Biochemist: The target is a CsbD-like protein from Advenella: MIIFKNKWKADAFKVILKERWINLSTDELTEIGGDPEKLMSILQFDYGYPRKAAEREVKSFWASYSAAHV
The starting Fv, numbered sequentially along each chain: VH: EVQLQESGAELVRPGTSVKMSCKAAGYTFTKVRIGWVKQRPGHGLEWIGDIHLGNRNINYNEKFKGKATLTADTSSSTAYMQLSSLTSEDSALYYCARLYFGDGIITDYWGQGTLVTVSA VL: DIVMTQSPASLSASVGETVTITCRASENINNKLTWYQQKQGKSPQLLVYNADNLAEGVPSRFSGSGSGTQFSLKINSLQPEDFGSYYCQHLYDTPYTFGTGTKLEIK

Here is the predicted structure of the unmutated complex.
């Protein structure tokens, strides 16, 4: 779970999410926020990801993001 | 207030196809999937697949790929299932069920079932 | 595919008794276990979702428990209307497979 200090950082993260998952809508990006479990659920329910594939991709994304923004 | 109305019983011949419907009455498009379930005596309940009413994304059980085809009409909130190349093994009661995404995936409503009888 | 093993296959009990039905998943499904009641000639009815949440309108004599791979449905103080079949289903990953079912007969 990432908690953003300000709207600008939250909006920048939405851009990075959108770049990784181009089909996410503006409403979905807002719903996700910084919550990886919310992203997994959306990928599974709305986009038909197998659960394990969603878990792997979200974990990989969070690890890469965290390494780049330490 | 949500009701799933399935189409009526079908008596059909082997080698033909049948298409059944599941209408989500009293509800408009939301984050909803319609799942399809086969029930035969001695075989319990089998998940066939599900379709997202909003974007028509489909998940099939591999066992039913090539047998079942799922479609949907978002404007009428109606899901369809076509069964092809019918055999006696396809004689069953077929349910639709609503998959709702809230705090996890939940199956909260079921249709009354469509009975398919495949007879020579 | 995740295999759901349900036991017992059938059971008889008297009104007022307490019964427990179990469901085992072949792999971890977290809490994504659903229970249904199906009466003769009727569609399945949701009883429990996410392992331990009672659906709206379900009497409090029903309770679900478990996580991971082991799950139970408990029915306290059986009533005549509890007769029927019970199924578990996971909603963790597609395909959403069912247990083999338990037929509950009231003596």
């Amino acid at each position: 779970m990432i908690i953003f200090k300000n709207k600008w950082k939250a909006d920048a993260f939405k851009v990075i999410l959108k770049e990784r998952w181009i089909n996410l809508s503006t409403d979905e990006l807002t719903e996700i926020g910084g919550d990886p479990e919310k992203l997994m659920s959306i990928l599974q329910f709305d986009y038909g990801y197998p659960r394990k594939a969603a878990e792997r991709e979200v974990k990989s994304f969070w690890a890469s993001y965290s390494a780049a923004h330490v | 207030e949500v009701q799933l109305q399935e189409s009526g019983a079908e008596l059909v011949r082997p080698g033909t196809s049948v298409k059944m419907s599941c209408k989500a009455a009293g509800y408009t498009f939301t984050k909803v999937r319609i799942g399809w379930v086969k029930q035969r005596p001695g075989h319990g309940l089998e998940w066939i697949g599900d379709i997202h009413l909003g974007n028509r994304n489909i998940n099939y059980n591999e066992k039913f790929k090539g047998k079942a085809t799922l479609t949907a009409d978002t404007s009428s909130s109606t899901a369809y299932m076509q069964l092809s190349s019918l055999t006696s093994e396809d004689s069953a009661l077929y349910y639709c069920a609503r998959l709702y995404f809230g705090d996890g995936i939940i199956t909260d409503y079921w249709g009354q079932g469509t009975l398919v009888t495949v007879s020579a | 595919d995740i295999v759901m093993t349900q036991s017992p296959a059938s059971l008889s009990a008297s009104v007022g008794e307490t019964v427990t039905i179990t469901c085992r998943a072949s792999e971890n499904i977290n809490n994504k276990l659903t229970w249904y009641q199906q009466k003769q000639g009727k569609s399945p009815q949701l009883l429990v979702y996410n392992a331990d949440n009672l659906a709206e309108g379900v009497p409090s004599r029903f309770s679900g428990s478990g996580s991971g791979t082991q799950f139970s449905l408990k029915i306290n103080s059986l009533q005549p209307e509890d007769f029927g079949s019970y199924y578990c289903q996971h909603l963790y990953d597609t395909p959403y497979t069912f247990g083999t079912g338990t037929k509950l007969e009231i003596k």

Structural biologist: Every structure and binding effect here is computed rather than measured.

Biochemist: VH Lys31 salt-bridges target Glu31 and Asp46, His52 contacts target Phe45 and Asp46, Phe101 packs against target Ser41 and Phe45, and Ile34 has no steady contact. Would VH Lys31Arg + Ile34Met + His52Arg + Phe101Tyr mature affinity?

Structural biologist: No, predicted affinity stays flat. VH Arg52 pairs with target Asp46 and Tyr101 adds target Ile42, but position 31 loses its salt bridges, perhaps cancelling the gains.

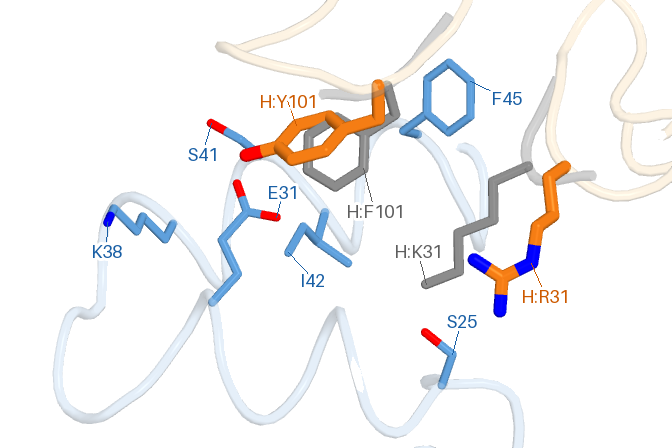
VH Lys31Arg + Phe101Tyr near target Glu31, Ile42 and Phe45, with old side chains gray, new ones orange and target residues blue. Here and below, any dashes link polar atoms that lie close in one sampled model; the text follows the consensus of the predictions, so the two can differ.

Biochemist: Would you expect just VH Lys31Arg + Phe101Tyr to help engagement?

Structural biologist: No, modelled engagement seems unaffected. Both conservative substitutions largely preserve the original contacts.

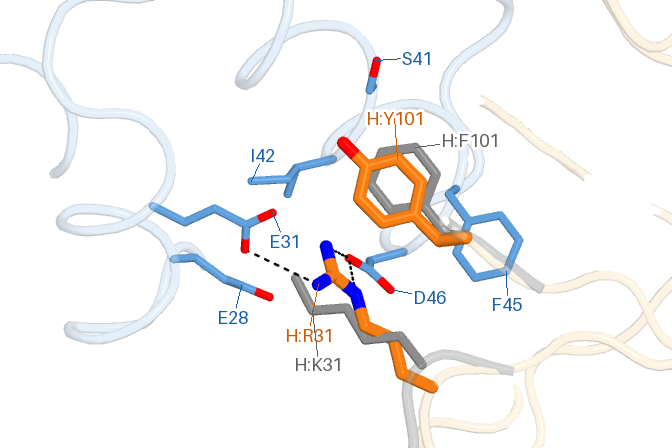
VH Lys31Arg + Phe101Tyr near target Glu31, Phe45 and Asp46.

Biochemist: VL Tyr92 contacts target Gln44, Arg51 and Glu55, and Asp93 hydrogen-bonds to target Arg51's backbone. I only have budget for improvements. Does VL Tyr92Asp + Asp93Tyr qualify?

Structural biologist: It doesn't; predicted binding goes down. No reliable pose emerges, so contacts can't explain why.

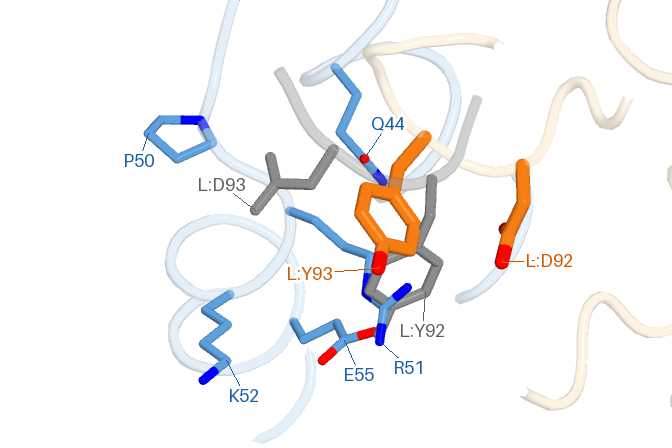
VL Tyr92Asp + Asp93Tyr near target Gln44, Arg51 and Glu55.

Biochemist: VH Phe101 and Ile105 flank target Phe45, while VL Glu27 pairs with target Lys52 and Asp93 holds target Arg51. Up, down or flat after VH Phe101Val + Ile105Tyr with VL Glu27His + Asp93His?

Structural biologist: Down, in the prediction, with an uncertain pose. Reshaping the hydrophobic contact and removing acids near basic residues could both cost.

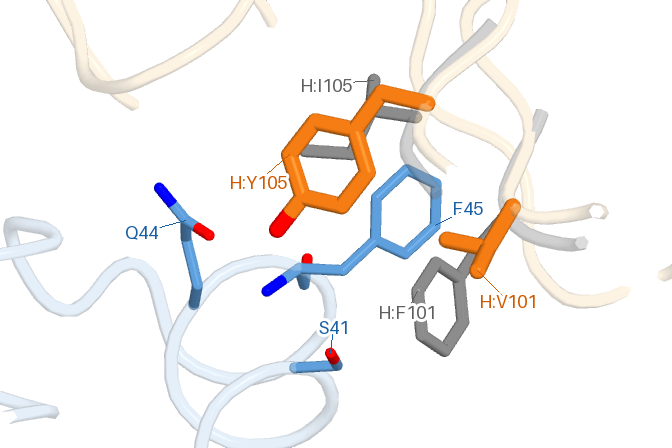
VH Phe101Val + Ile105Tyr, overlaid on the earlier pose by target Gln44 and Phe45.

Biochemist: Would VH Phe101Tyr + VL Tyr92Asp, at the target's Phe45 and Arg51 respectively, mature affinity?

Structural biologist: Yes, it matures predicted affinity and becomes the incumbent. VH Tyr101 adds target Ile42, and VL Asp92 salt-bridges target Arg51 while keeping its backbone bond to target Gln44. Broader packing and charge pairing may both contribute.

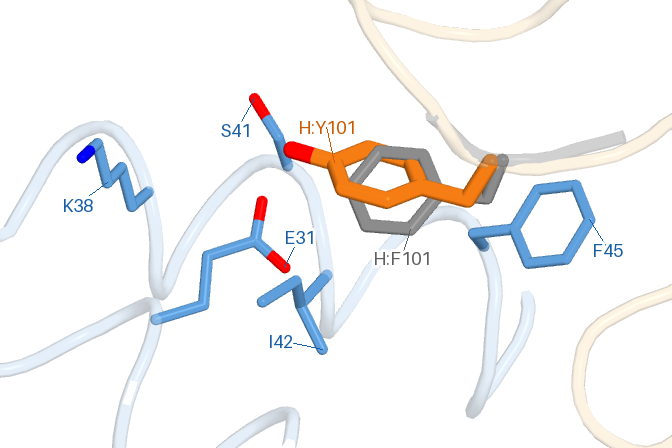
VH Phe101Tyr near target Ser41, Ile42 and Phe45.

Biochemist: VH Gly102 only grazes target Glu31. Should Gly102Ser help?

Structural biologist: Yes, it should, and the predicted gain makes it the incumbent. Serine itself adds little contact, but VH Tyr101 and the backbone of Asp103 now engage target Glu31, although VH His52 loosens. Replacing flexible glycine may settle CDR-H3.

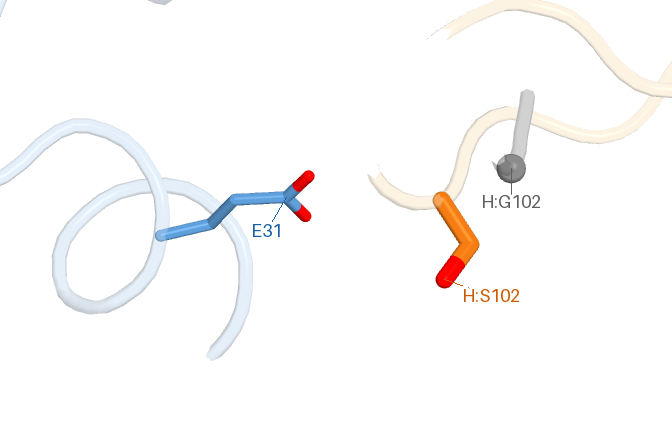
VH Gly102Ser beside target Glu31.

Biochemist: VH Tyr101 covers target Glu31, Ser41, Ile42 and Phe45, and Gly104 brushes target Glu31. VL Asn28 skims target Arg51, which Asp93 holds. Does VH Tyr101Met + Gly104Phe with VL Asn28Arg + Asp93Leu make my budget?

Structural biologist: It doesn't; predicted binding drops sharply, with no trustworthy pose. Losing the ring and making Arg51's surroundings more positive are plausible causes.

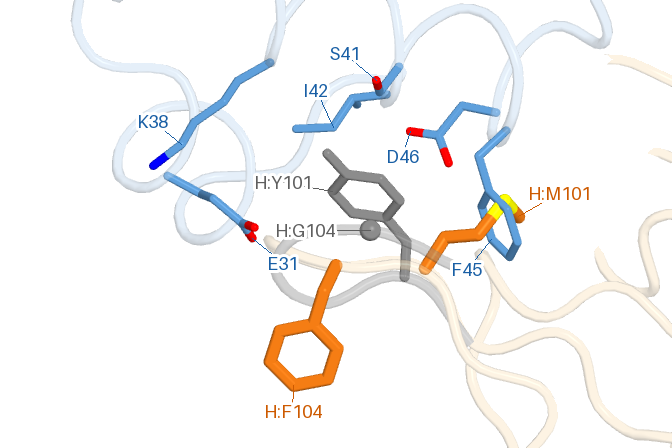
VH Tyr101Met + Gly104Phe, overlaid on the earlier pose by target Glu31 and Phe45.

Biochemist: VH Lys31 now binds target Asn23, Glu28 and Asp46, and Arg33 holds target Phe45. Up, down or flat for VH Lys31Tyr + Arg33His + Tyr101Glu with VL Asp93Leu?

Structural biologist: Far down, as modelled, and the pose is unresolved. Trading positive charges for a negative one probably suits this acidic patch poorly.

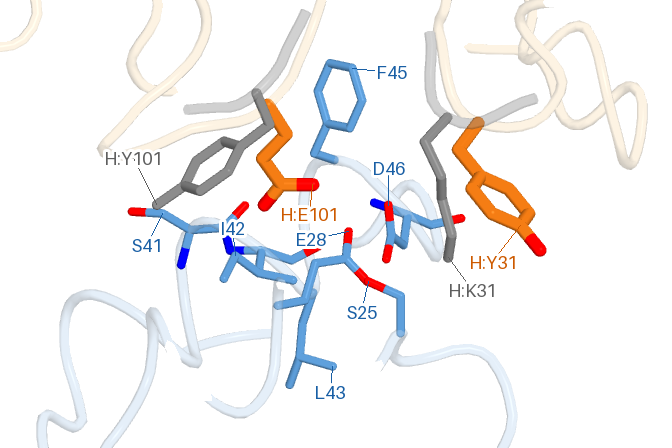
VH Lys31Tyr + Tyr101Glu, overlaid on the earlier pose by target Glu28, Phe45 and Asp46.

Biochemist: VH Phe29 and VL Asn31 lack steady contacts, VH Tyr100 grazes target Phe45, and VL Asp92 pairs with target Arg51. Is VH Phe29Ser + Tyr100Thr with VL Asn31Ser + Asp92Tyr affinity-maturing?

Structural biologist: Yes, predicted affinity rises, giving a new incumbent. The restored VL Tyr92 packs against and hydrogen-bonds to target Arg51, so that salt bridge seems dispensable. The other three make little or no contact, and the cause of the gain is unclear.

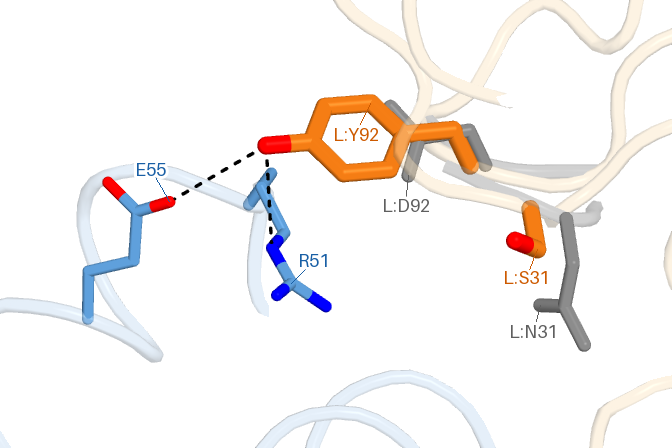
VL Asp92Tyr + Asn31Ser, with target Arg51 and Glu55.

Biochemist: VH Lys31 and Tyr101 hold their patches, Gly54 has no steady contact, and Thr100 skims target Phe45. Would VH Lys31Arg + Gly54Arg + Thr100Tyr + Tyr101Gly help?

Structural biologist: No, it should greatly hinder engagement. The modelled pose shifts, and VH Gly101 hardly reaches target Phe45. The missing ring is my main suspect, though it isn't isolated.

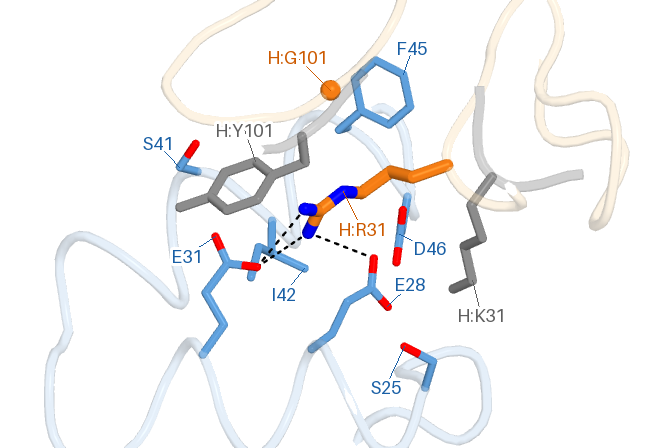
VH Lys31Arg + Tyr101Gly near target Glu28, Ile42 and Phe45.

Biochemist: VH His52 and Asn55 contact target Asp46, while Thr100 and Ser102 contribute little directly. Is VH His52Asn + Asn55Arg + Thr100His + Ser102Tyr worth funding?

Structural biologist: It isn't; computed binding falls. VH Asn52 bonds to the target backbone and Arg55 reaches target Asn23 and Tyr47, though Lys31 stops packing against target Asp46. These mostly added contacts don't explain the decline.

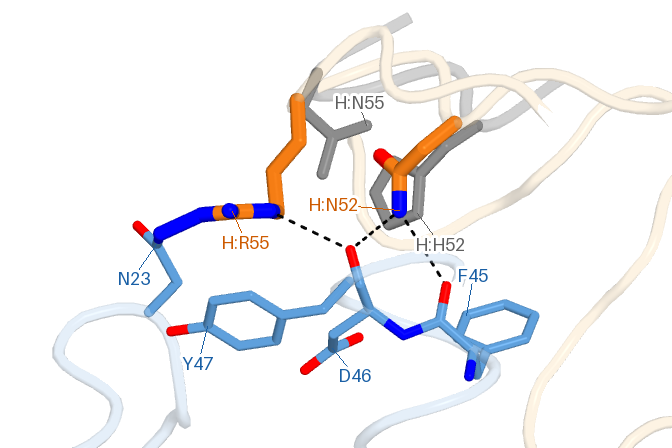
VH His52Asn + Asn55Arg near target Asn23, Asp46 and Tyr47.

Biochemist: VH Tyr101 spans target Ser41, Ile42 and Phe45, and VL Tyr92 lies against target Arg51. Up, down or flat after VH Tyr101Ser + VL Tyr92Asp?

Structural biologist: Down, by prediction. VL Asp92 regains its salt bridge, but VH Ser101 reaches only target Phe45. Since Asp92 featured in an earlier gain, the smaller side chain at 101 is the likelier cause.

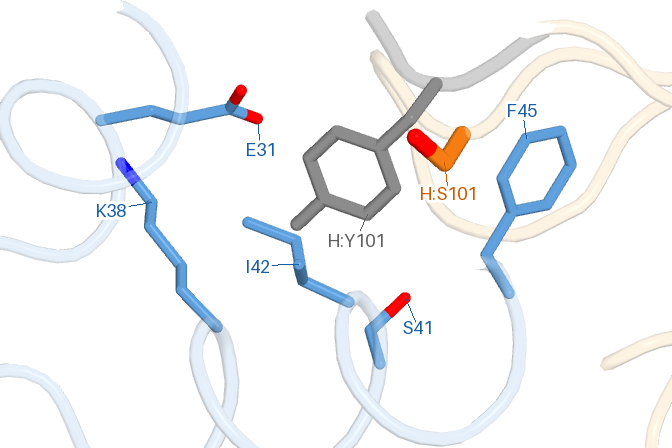
VH Tyr101Ser near target Ser41, Ile42 and Phe45.

Biochemist: VH Lys31 still binds target Asn23, Glu28 and Asp46. Would Lys31Arg alone mature affinity?

Structural biologist: No, it erodes predicted affinity. Arginine keeps both salt bridges but loses the bond to target Asn23's backbone and the packing against target Asp46. In this incumbent, shape apparently matters as well as charge.

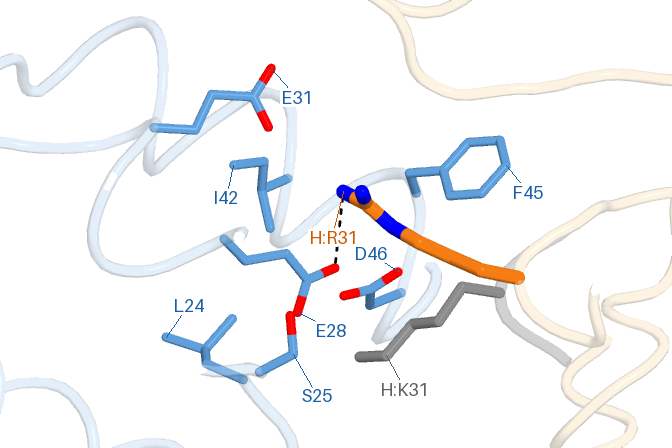
VH Lys31Arg near target Glu28 and Asp46.

Biochemist: VH His52 and Asn55 meet target Asp46, Asn57 brushes target Tyr47, and VL Tyr92 contacts target Gln44 and Arg51. Should VH His52Ile + Asn55Arg + Asn57Tyr with VL Tyr92Glu help?

Structural biologist: No, the model has it hindering engagement severely. VL Glu92 salt-bridges target Arg51, but the new VH residues settle on target Tyr47 and Asn23. Abandoning target Asp46 may be the cost.

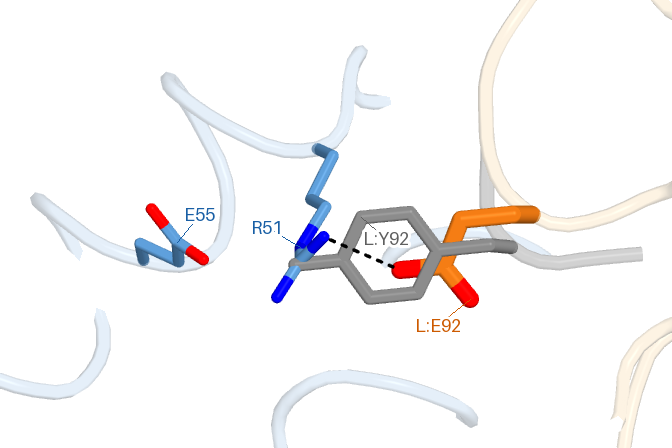
VL Tyr92Glu near target Arg51 and Glu55.

Biochemist: VH Asp103 sits near the like-charged target Glu31, Ile105 packs against target Phe45, and Ile106 has no steady contact. VL Asn30 grazes target Glu37 and Arg51. Does VH Asp103Gly + Ile105Thr + Ile106Leu with VL Asn30Leu qualify for my budget?

Structural biologist: It qualifies; predicted binding goes up, and it becomes the incumbent. VH Gly103 forms a backbone hydrogen bond to target Glu31, Thr105 keeps target Phe45, and VL Leu30 packs against target Glu37. Relieved repulsion plausibly helps, though no substitution is isolated.

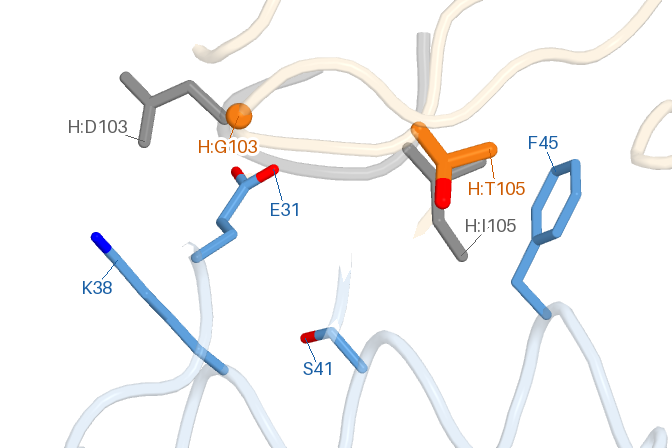
VH Asp103Gly + Ile105Thr near target Glu31 and Phe45.

Biochemist: Which design is best overall?

Structural biologist: That one, predicted to bind far better than the start, with a confidently modelled interface. It carries VH Phe29Ser + Tyr100Thr + Phe101Tyr + Gly102Ser + Asp103Gly + Ile105Thr + Ile106Leu and VL Asn30Leu + Asn31Ser: VH: EVQLQESGAELVRPGTSVKMSCKAAGYTSTKVRIGWVKQRPGHGLEWIGDIHLGNRNINYNEKFKGKATLTADTSSSTAYMQLSSLTSEDSALYYCARLTYSGGTLTDYWGQGTLVTVSA VL: DIVMTQSPASLSASVGETVTITCRASENILSKLTWYQQKQGKSPQLLVYNADNLAEGVPSRFSGSGSGTQFSLKINSLQPEDFGSYYCQHLYDTPYTFGTGTKLEIK

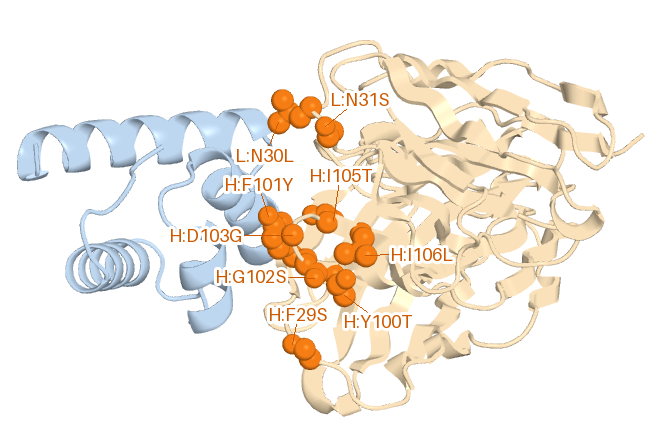
The final complex, target pale blue and binder pale orange, with side chains that differ from the start as orange spheres.

Biochemist: What does this target want from a binder?

Structural biologist: The predictions favor surrounding target Phe45 with an aromatic residue at VH 101, supported by VH Arg33 and Thr105. They favor lysine at VH 31 for target Glu28 and Asp46, with VH His52 and Asn55 also holding Asp46. Near target Glu31, they prefer serine to glycine at VH 102, and possibly no acid at 103. On VL, Lys32 pairs with target Glu37, while tyrosine or aspartate at 92 and aspartate at 93 suit target Arg51.

They argue against arginine at VH 31 in the improved interface. Variants that remove the ring at VH 101, replace VL Asp93 or rebuild CDR-H2 around Arg55 all fare worse too, though always alongside other substitutions.